# Design review: a minibinder for an SCP2 domain-containing protein

The target is an SCP2 domain-containing protein from leotiomyceta, possibly a single domain of it.

Target sequence: MSLRVVARDAQDDFMPPSSDAEAFASSEAFEAIDAALSSSESERKAAVDQGKAVFAFKLKNDQGQEEAWHIDLKETGKVGRGEAPTGKKADVTLSLSDENFGKLVTGKTKAQSLFMSGKLKIKGNIMKATKMEPILAKAKAQAKL

Starting binder sequence: SPNEAKVAFYAALVDAAEPENAVPAIREAIEVIENLPPRSRRERRRFRRVLRRLRRKLRRRLQ

In silico complex, binder last:
């Protein structure tokens, strides 16, 4: 008969490795961005009209683990996990630490500062990176951070 | 100054742009910087110098 370890089986059944929100503080910020984009159709459309791109974020935490998120501001106005929506490609990819992403969202630093110091790397349609600041400001307001 | 920081950022992004994105990046940087009001004589001189450099880069790319 299989032995059940009573002390841990309740936490084990709902913690898939891909749901490492505790390992990446930024997961909450991405969920807040998605909530902000979903709050009204007019705000979603405005963000798509302003962004006109699929933005990818590649984050690295203190343990060297990497996770990716994307924001589709080209068609859907939706946030998702991974470097791109299924069947699509990112137009611009921003690579930075999870800690520095949190600082961007909370307004403790600017994208320009991170880029100039080499802490933010940008690949693809590099000028699209200038369109993310209003979107991150919405996440700051929603997260009340 | 916020406008000086923005000018520096756009110029650095142009310098980092891959060749296939260089012309659109330069055009966008020029447009943005042209519409930033300088707040001092120093800022005006700095913005004009950056614009001159960007326009030279654009001409070299277009022939």
């Amino acid at each position: 008969m299989s032995l059940r370890v009573v002390a841990r089986d309740a936490q084990d059944d709902f913690m898939p490795p891909s749901s490492d929100a505790e390992a990446f503080a930024s997961s909450e910020a991405f969920e807040a961005i998605d909530a902000a984009l979903s709050s009204s159709e007019s705000e979603r459309k405005a963000a798509v009209d302003q962004g006109k791109a699929v933005f990818a974020f590649k984050l690295k935490n203190d343990q060297g683990q990497e996770e990716a998120w994307h924001i589709d501001l080209k068609e859907t106005g939706k946030v998702g996990r991974g470097e791109a929506p299924t069947g699509k490609k990112a137009d611009v990819t921003l690579s930075l630490s999870d800690e520095n992403f949190g600082k961007l969202v909370t307004g403790k630093t600017k994208a320009q500062s991170l880029f100039m110091s080499g802490k933010l790397k940008i690949k693809g349609n590099i000028m699209k990176a200038t369109k993310m600041e209003p979107i991150l400001a919405k996440a700051k307001a929603q997260a009340k951070l | 100054s916020p406008n000086e920081a923005k000018v520096a950022f756009y110029a650095a992004l142009v310098d980092a742009a891959e060749p296939e994105n260089a012309v659109p990046a330069i055009r966008e940087a020029i447009e943005v910087i042209e519409n930033l009001p300088p707040r001092s004589r120093r800022e005006r001189r700095r913005f004009r110098r950056v614009l001159r450099r960007l326009r030279r880069k654009l001409r070299r790319r277009l022939q």

All structures and binding effects here are computed predictions, not experimental measurements.

## 1. Position 21

Changing the binder's asparagine 21 to histidine is predicted to strengthen binding, and the variant becomes the parent sequence. In helix 2, Asn21 hydrogen-bonds to the backbone of target Gly124, whereas His21 rests against both Gly124 and Asn125. The ring may cover this target loop well enough to outweigh losing that bond and a contact between binder Phe9 and target Ala111.

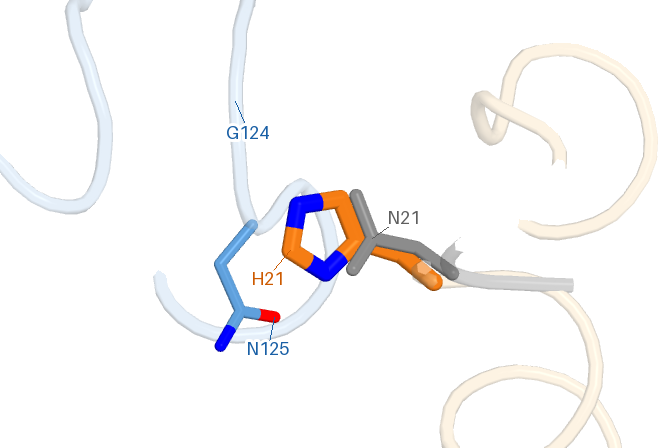
Asparagine 21 to histidine beside target Gly124 and Asn125, with the old side chain gray, the new one orange and target residues blue. Only one of the repeated predictions is pictured each time, with dashes for its possible hydrogen bonds; the description keeps to bonds found in a majority of the models.

## 2. Position 6

Lysine 6 to histidine, in helix 1, leaves the prediction about level and is not kept. Both side chains only graze target Gln112, which probably explains the indifference.

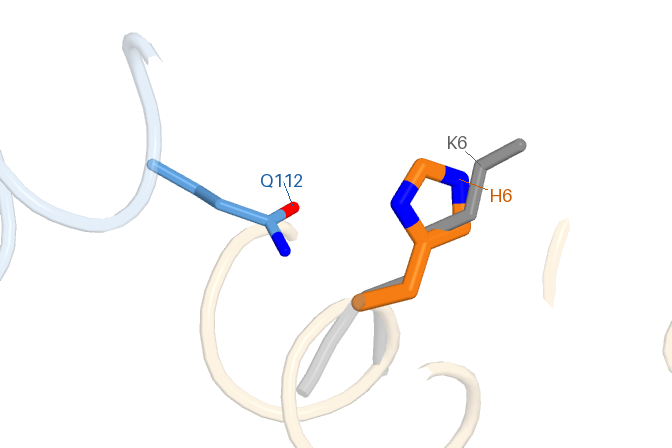
Lysine 6 to histidine, with target Gln112.

## 3. Position 10

Tyrosine 10 to glycine underperforms severely in silico and is dropped. Tyr10 reaches from helix 1 to target Met127 and Thr130; with glycine, the binder cannot be placed reliably. Removing the aromatic surface and loosening the helix could both contribute.

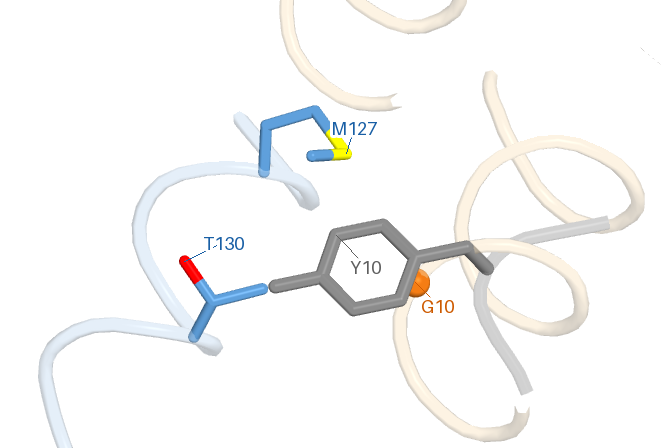
Tyrosine 10 to glycine, with target Met127 and Thr130.

## 4. Position 21

Histidine 21 to glutamine comes out behind in the prediction, so His21 stays. Glutamine still touches target Asn125 but trades the Gly124 contact for a hydrogen bond to the Ile126 backbone. Binder Phe9 regains target Ala111, while binder Glu28 loses its salt bridge to target Lys131. The gains apparently do not cover the losses.

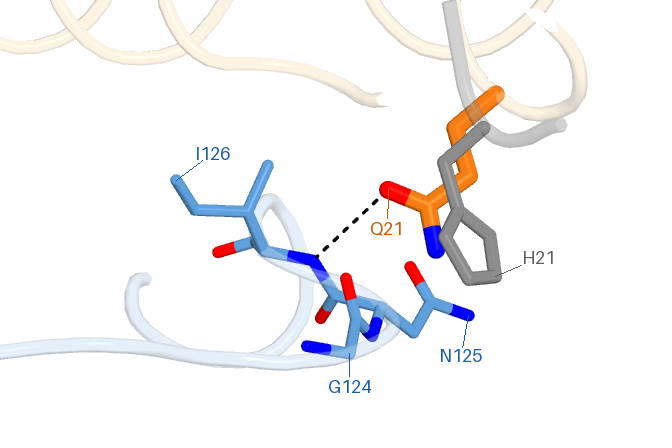
Histidine 21 to glutamine, with target Gly124, Asn125 and Ile126.

## 5. Position 9

Phenylalanine 9 to tyrosine is computed to be favorable and joins the parent sequence. Before the change, this helix 1 residue lies against target Gln112, Phe115 and Thr130; tyrosine retains Gln112 and Phe115. Its hydroxyl may suit the partly polar surroundings while the ring preserves aromatic packing, but no new contact explains the gain.

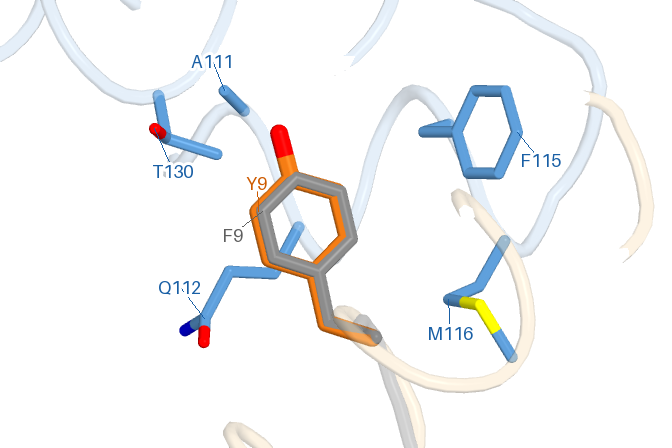
Phenylalanine 9 to tyrosine, with target residues including Gln112, Phe115 and Thr130.

## 6. Positions 28 and 29

Together, glutamate 28 to tyrosine and alanine 29 to arginine are predicted to weaken binding greatly, and neither is kept. In helix 2, Glu28 contacts target Met127 and pairs with Lys131, while Ala29 only brushes Met127. The variant has no dependable binding arrangement. Removing an acid and adding a positive charge near the target lysine may be responsible, as may the added bulk, but the changes are not tested separately.

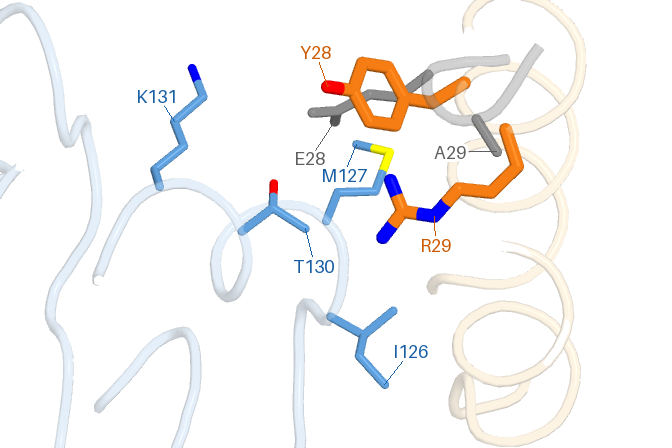
Glutamate 28 to tyrosine and alanine 29 to arginine, with target Ile126, Met127, Thr130 and Lys131.

## 7. Position 39

Arginine 39 to glutamate is computed to be roughly neutral, and the parent sequence stands. Neither residue at this binder loop position makes lasting contact with the target, so the charge reversal plausibly matters little. Binder Glu28 loses its packing against target Met127 without evident cost.

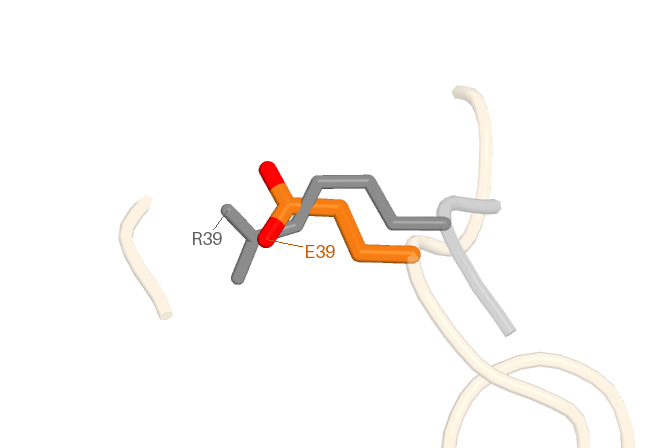
Arginine 39 to glutamate, with no target residue close enough to draw.

## 8. Positions 10 and 13

Tyrosine 10 to alanine with leucine 13 to proline comes out far behind in the prediction and is discarded. In the parent sequence, Tyr10 meets target Met127 and Thr130, and Leu13 nestles among target Phe115, Ile126 and Met127. No trustworthy complex emerges for the variant. The pair removes hydrophobic surface and may distort helix 1, since proline cannot donate a backbone hydrogen bond.

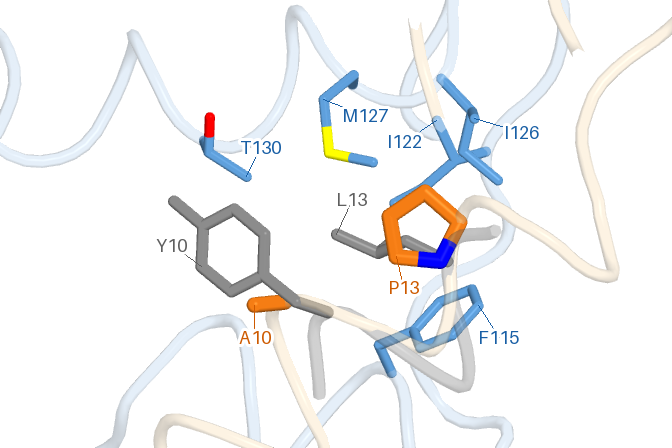
Tyrosine 10 to alanine and leucine 13 to proline, overlaid on the parent's pose, with target Phe115, Ile122, Ile126, Met127 and Thr130.

## 9. Positions 16 and 28

This step combines alanine 16 to glycine with glutamate 28 to methionine; it is computed to be strongly unfavorable and is not adopted. Ala16, in helix 1, lightly touches target Phe115 and Ile126, while glycine grazes only Ile126. Met28 keeps the contact with target Met127 but cannot form the salt bridge to Lys131. The lost charge pair, a more flexible helix or both could account for the result.

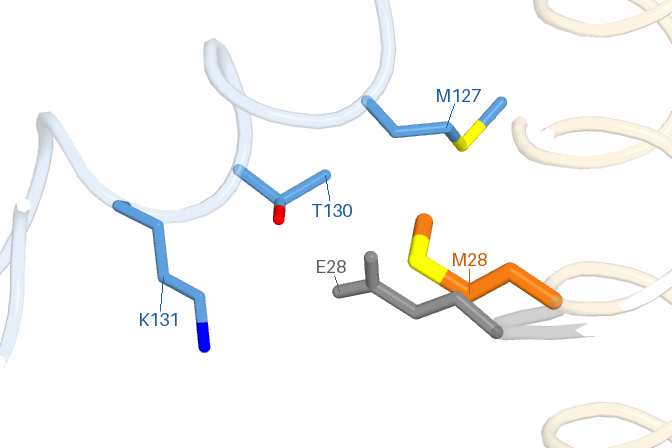
Glutamate 28 to methionine, with target Met127, Thr130 and Lys131.

## 10. Positions 6 and 9

With lysine 6 to tyrosine and tyrosine 9 to serine, the binder underperforms by a wide margin in silico, so both are dropped. Position 6 still only skims target Gln112. Ser9 touches target Gln112 and Met116 but no longer Phe115, and binder His21 loses target Gly124. The missing ring at position 9 is a likely cause, though Tyr6 may contribute.

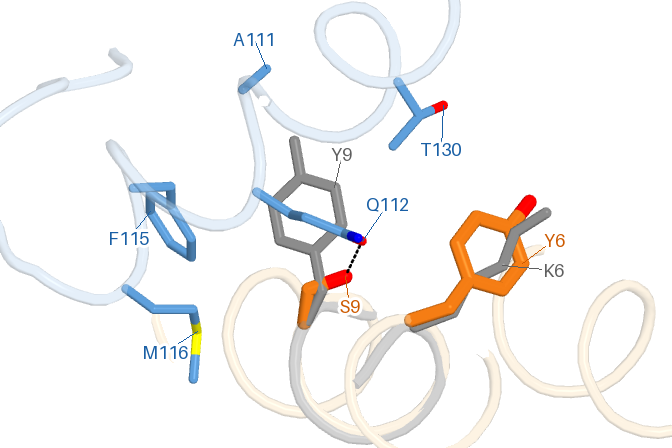
Lysine 6 to tyrosine and tyrosine 9 to serine, with target residues including Gln112, Phe115 and Met116.

## 11. Position 9

Tyrosine 9 to lysine is predicted to weaken binding sharply, and Tyr9 remains. Where the ring sat against target Gln112 and Phe115, lysine leaves the binder without a credible placement. This single change suggests that a flexible, charged chain is a poor substitute for an aromatic face here.

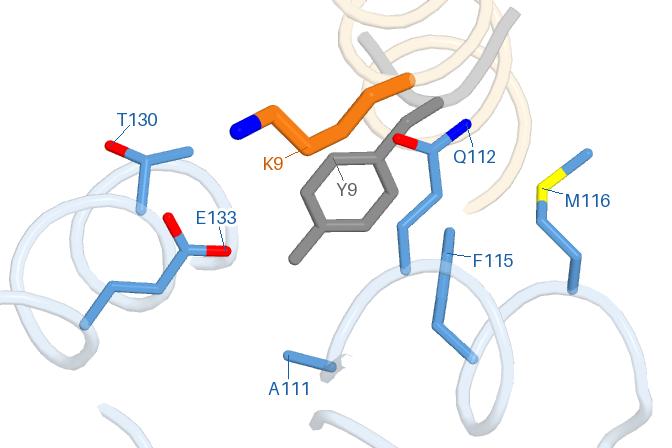
Tyrosine 9 to lysine, with target residues including Gln112, Phe115, Met116 and Glu133.

## 12. Positions 9 and 28

Pairing tyrosine 9 to asparagine with glutamate 28 to alanine is computed to be highly unfavorable, leaving the parent sequence unchanged. The variant lacks both the ring that meets target Gln112 and Phe115 and the acid that pairs with target Lys131, and its position on the target is uncertain. Either loss could matter.

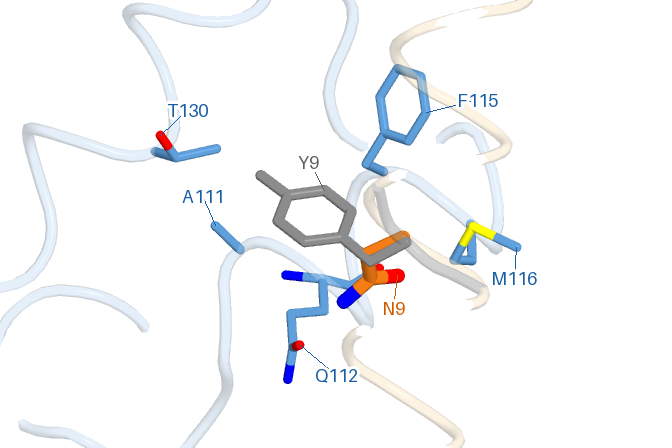
Tyrosine 9 to asparagine, overlaid on the parent's pose, with target residues including Gln112, Phe115 and Met116.

## 13. Position 18

Glutamate 18 to tyrosine falls far behind in the prediction and is set aside. Glu18, in a binder loop, has only glancing contact with target Lys123 and Gly124, while tyrosine settles against Gly124. That closer contact does not explain the decline; one possibility is a lost long-range attraction between the acid and Lys123.

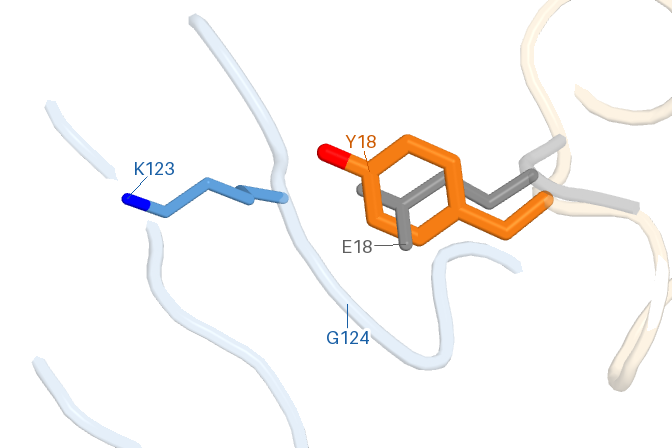
Glutamate 18 to tyrosine, with target Lys123 and Gly124.

## 14. Positions 4 and 24

Glutamate 4 to alanine with proline 24 to glycine outperforms the parent sequence in silico, and both changes carry forward. Neither position, in helices 1 and 2 respectively, steadily touches the target before or after, but binder Tyr9 gains a contact with target Met116. The benefit appears indirect, perhaps through a small adjustment of the helices, and cannot be assigned to either change alone.

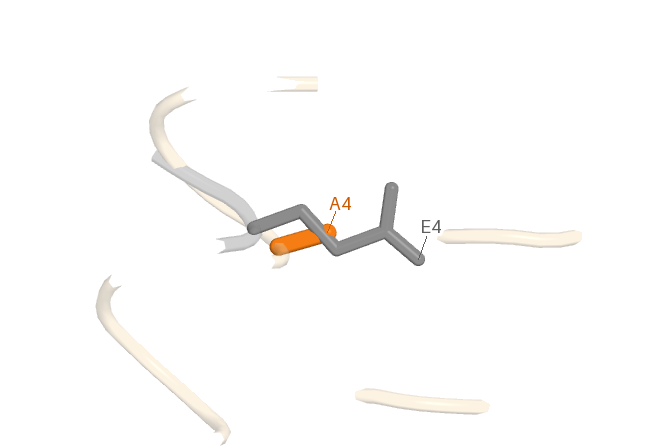
Glutamate 4 to alanine, with no target residue near enough to show.

## 15. Positions 13 and 21

Leucine 13 to tyrosine plus histidine 21 to glutamate is predicted to weaken binding greatly, and neither is retained. The parent sequence sets Leu13 against target Phe115, Ile126 and Met127, and His21 against target Gly124 and Asn125; the variant cannot be docked with any certainty. Tyrosine may crowd the hydrophobic patch, and glutamate may fit the loop poorly, but their effects cannot be separated.

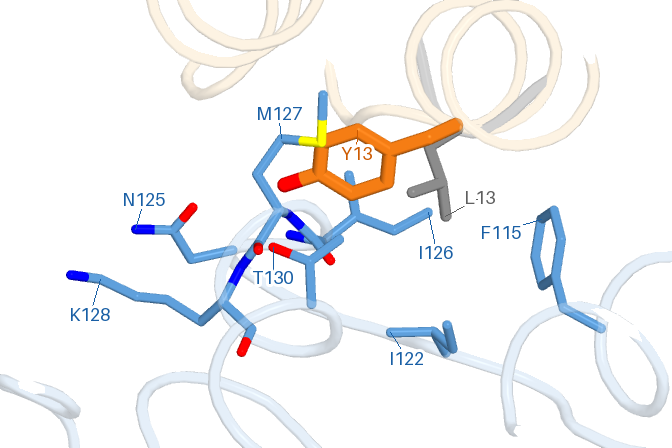
Leucine 13 to tyrosine, overlaid on the parent's pose, with target residues including Phe115, Ile126 and Met127.

## 16. Position 21

Histidine 21 to asparagine, which restores the starting residue, underperforms in silico, so histidine is kept. Asn21 touches target Asn125 and replaces the ring's packing against Gly124 with a hydrogen bond to its backbone. As in steps 1 and 4, this loop seems to favor the histidine ring over a hydrogen-bonding amide.

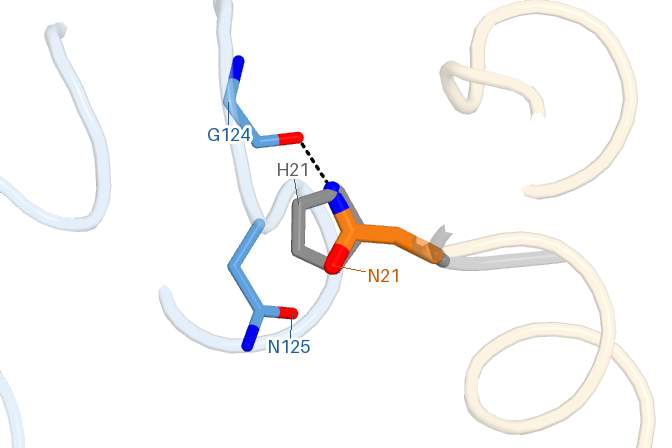
Histidine 21 to asparagine, with target Gly124 and Asn125.

## The resulting design

The best design comes from step 14 and finishes far ahead of the start in the prediction, with a confidently modelled interface. It carries glutamate 4 to alanine, phenylalanine 9 to tyrosine, asparagine 21 to histidine and proline 24 to glycine.

Final binder sequence: SPNAAKVAYYAALVDAAEPEHAVGAIREAIEVIENLPPRSRRERRRFRRVLRRLRRKLRRRLQ

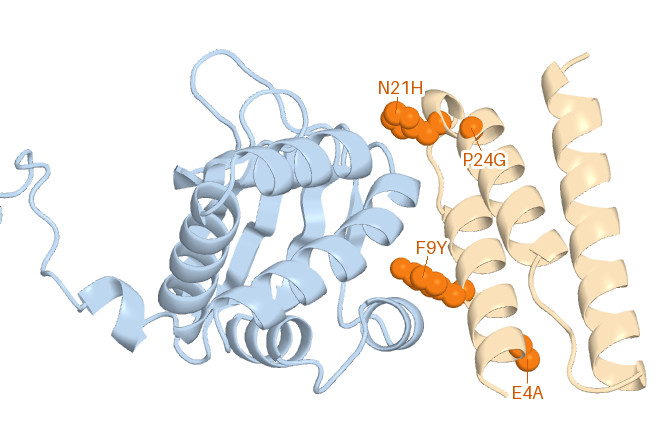
The final complex, with the target pale blue, the binder pale orange and side chains that differ from the start as orange spheres.

## What the predictions favor

On binder helix 1, the predictions favor an aromatic and hydrophobic face. Tyr9 covers target Gln112, Phe115 and Met116, Tyr10 meets target Met127 and Thr130, and Leu13 fits among target Phe115, Ile126 and Met127. On helix 2, they favor histidine at 21 against target Gly124 and Asn125, and an acid at 28 opposite target Lys131. The evidence for Leu13 and Glu28 rests on their contacts and on paired changes. The binder's small Ala12 and Ala25 touch target Met116 and Met127 respectively, but are untested.

The predictions argue against small polar or positively charged residues at 9, removing the ring at 10, amides at 21 and tyrosine in place of Glu18. Less directly, they discourage proline or tyrosine at 13 and losing the charge at 28. Ala4 and Gly24 are favored as a pair, while an added hydrogen bond or closer contact does not by itself ensure stronger predicted binding.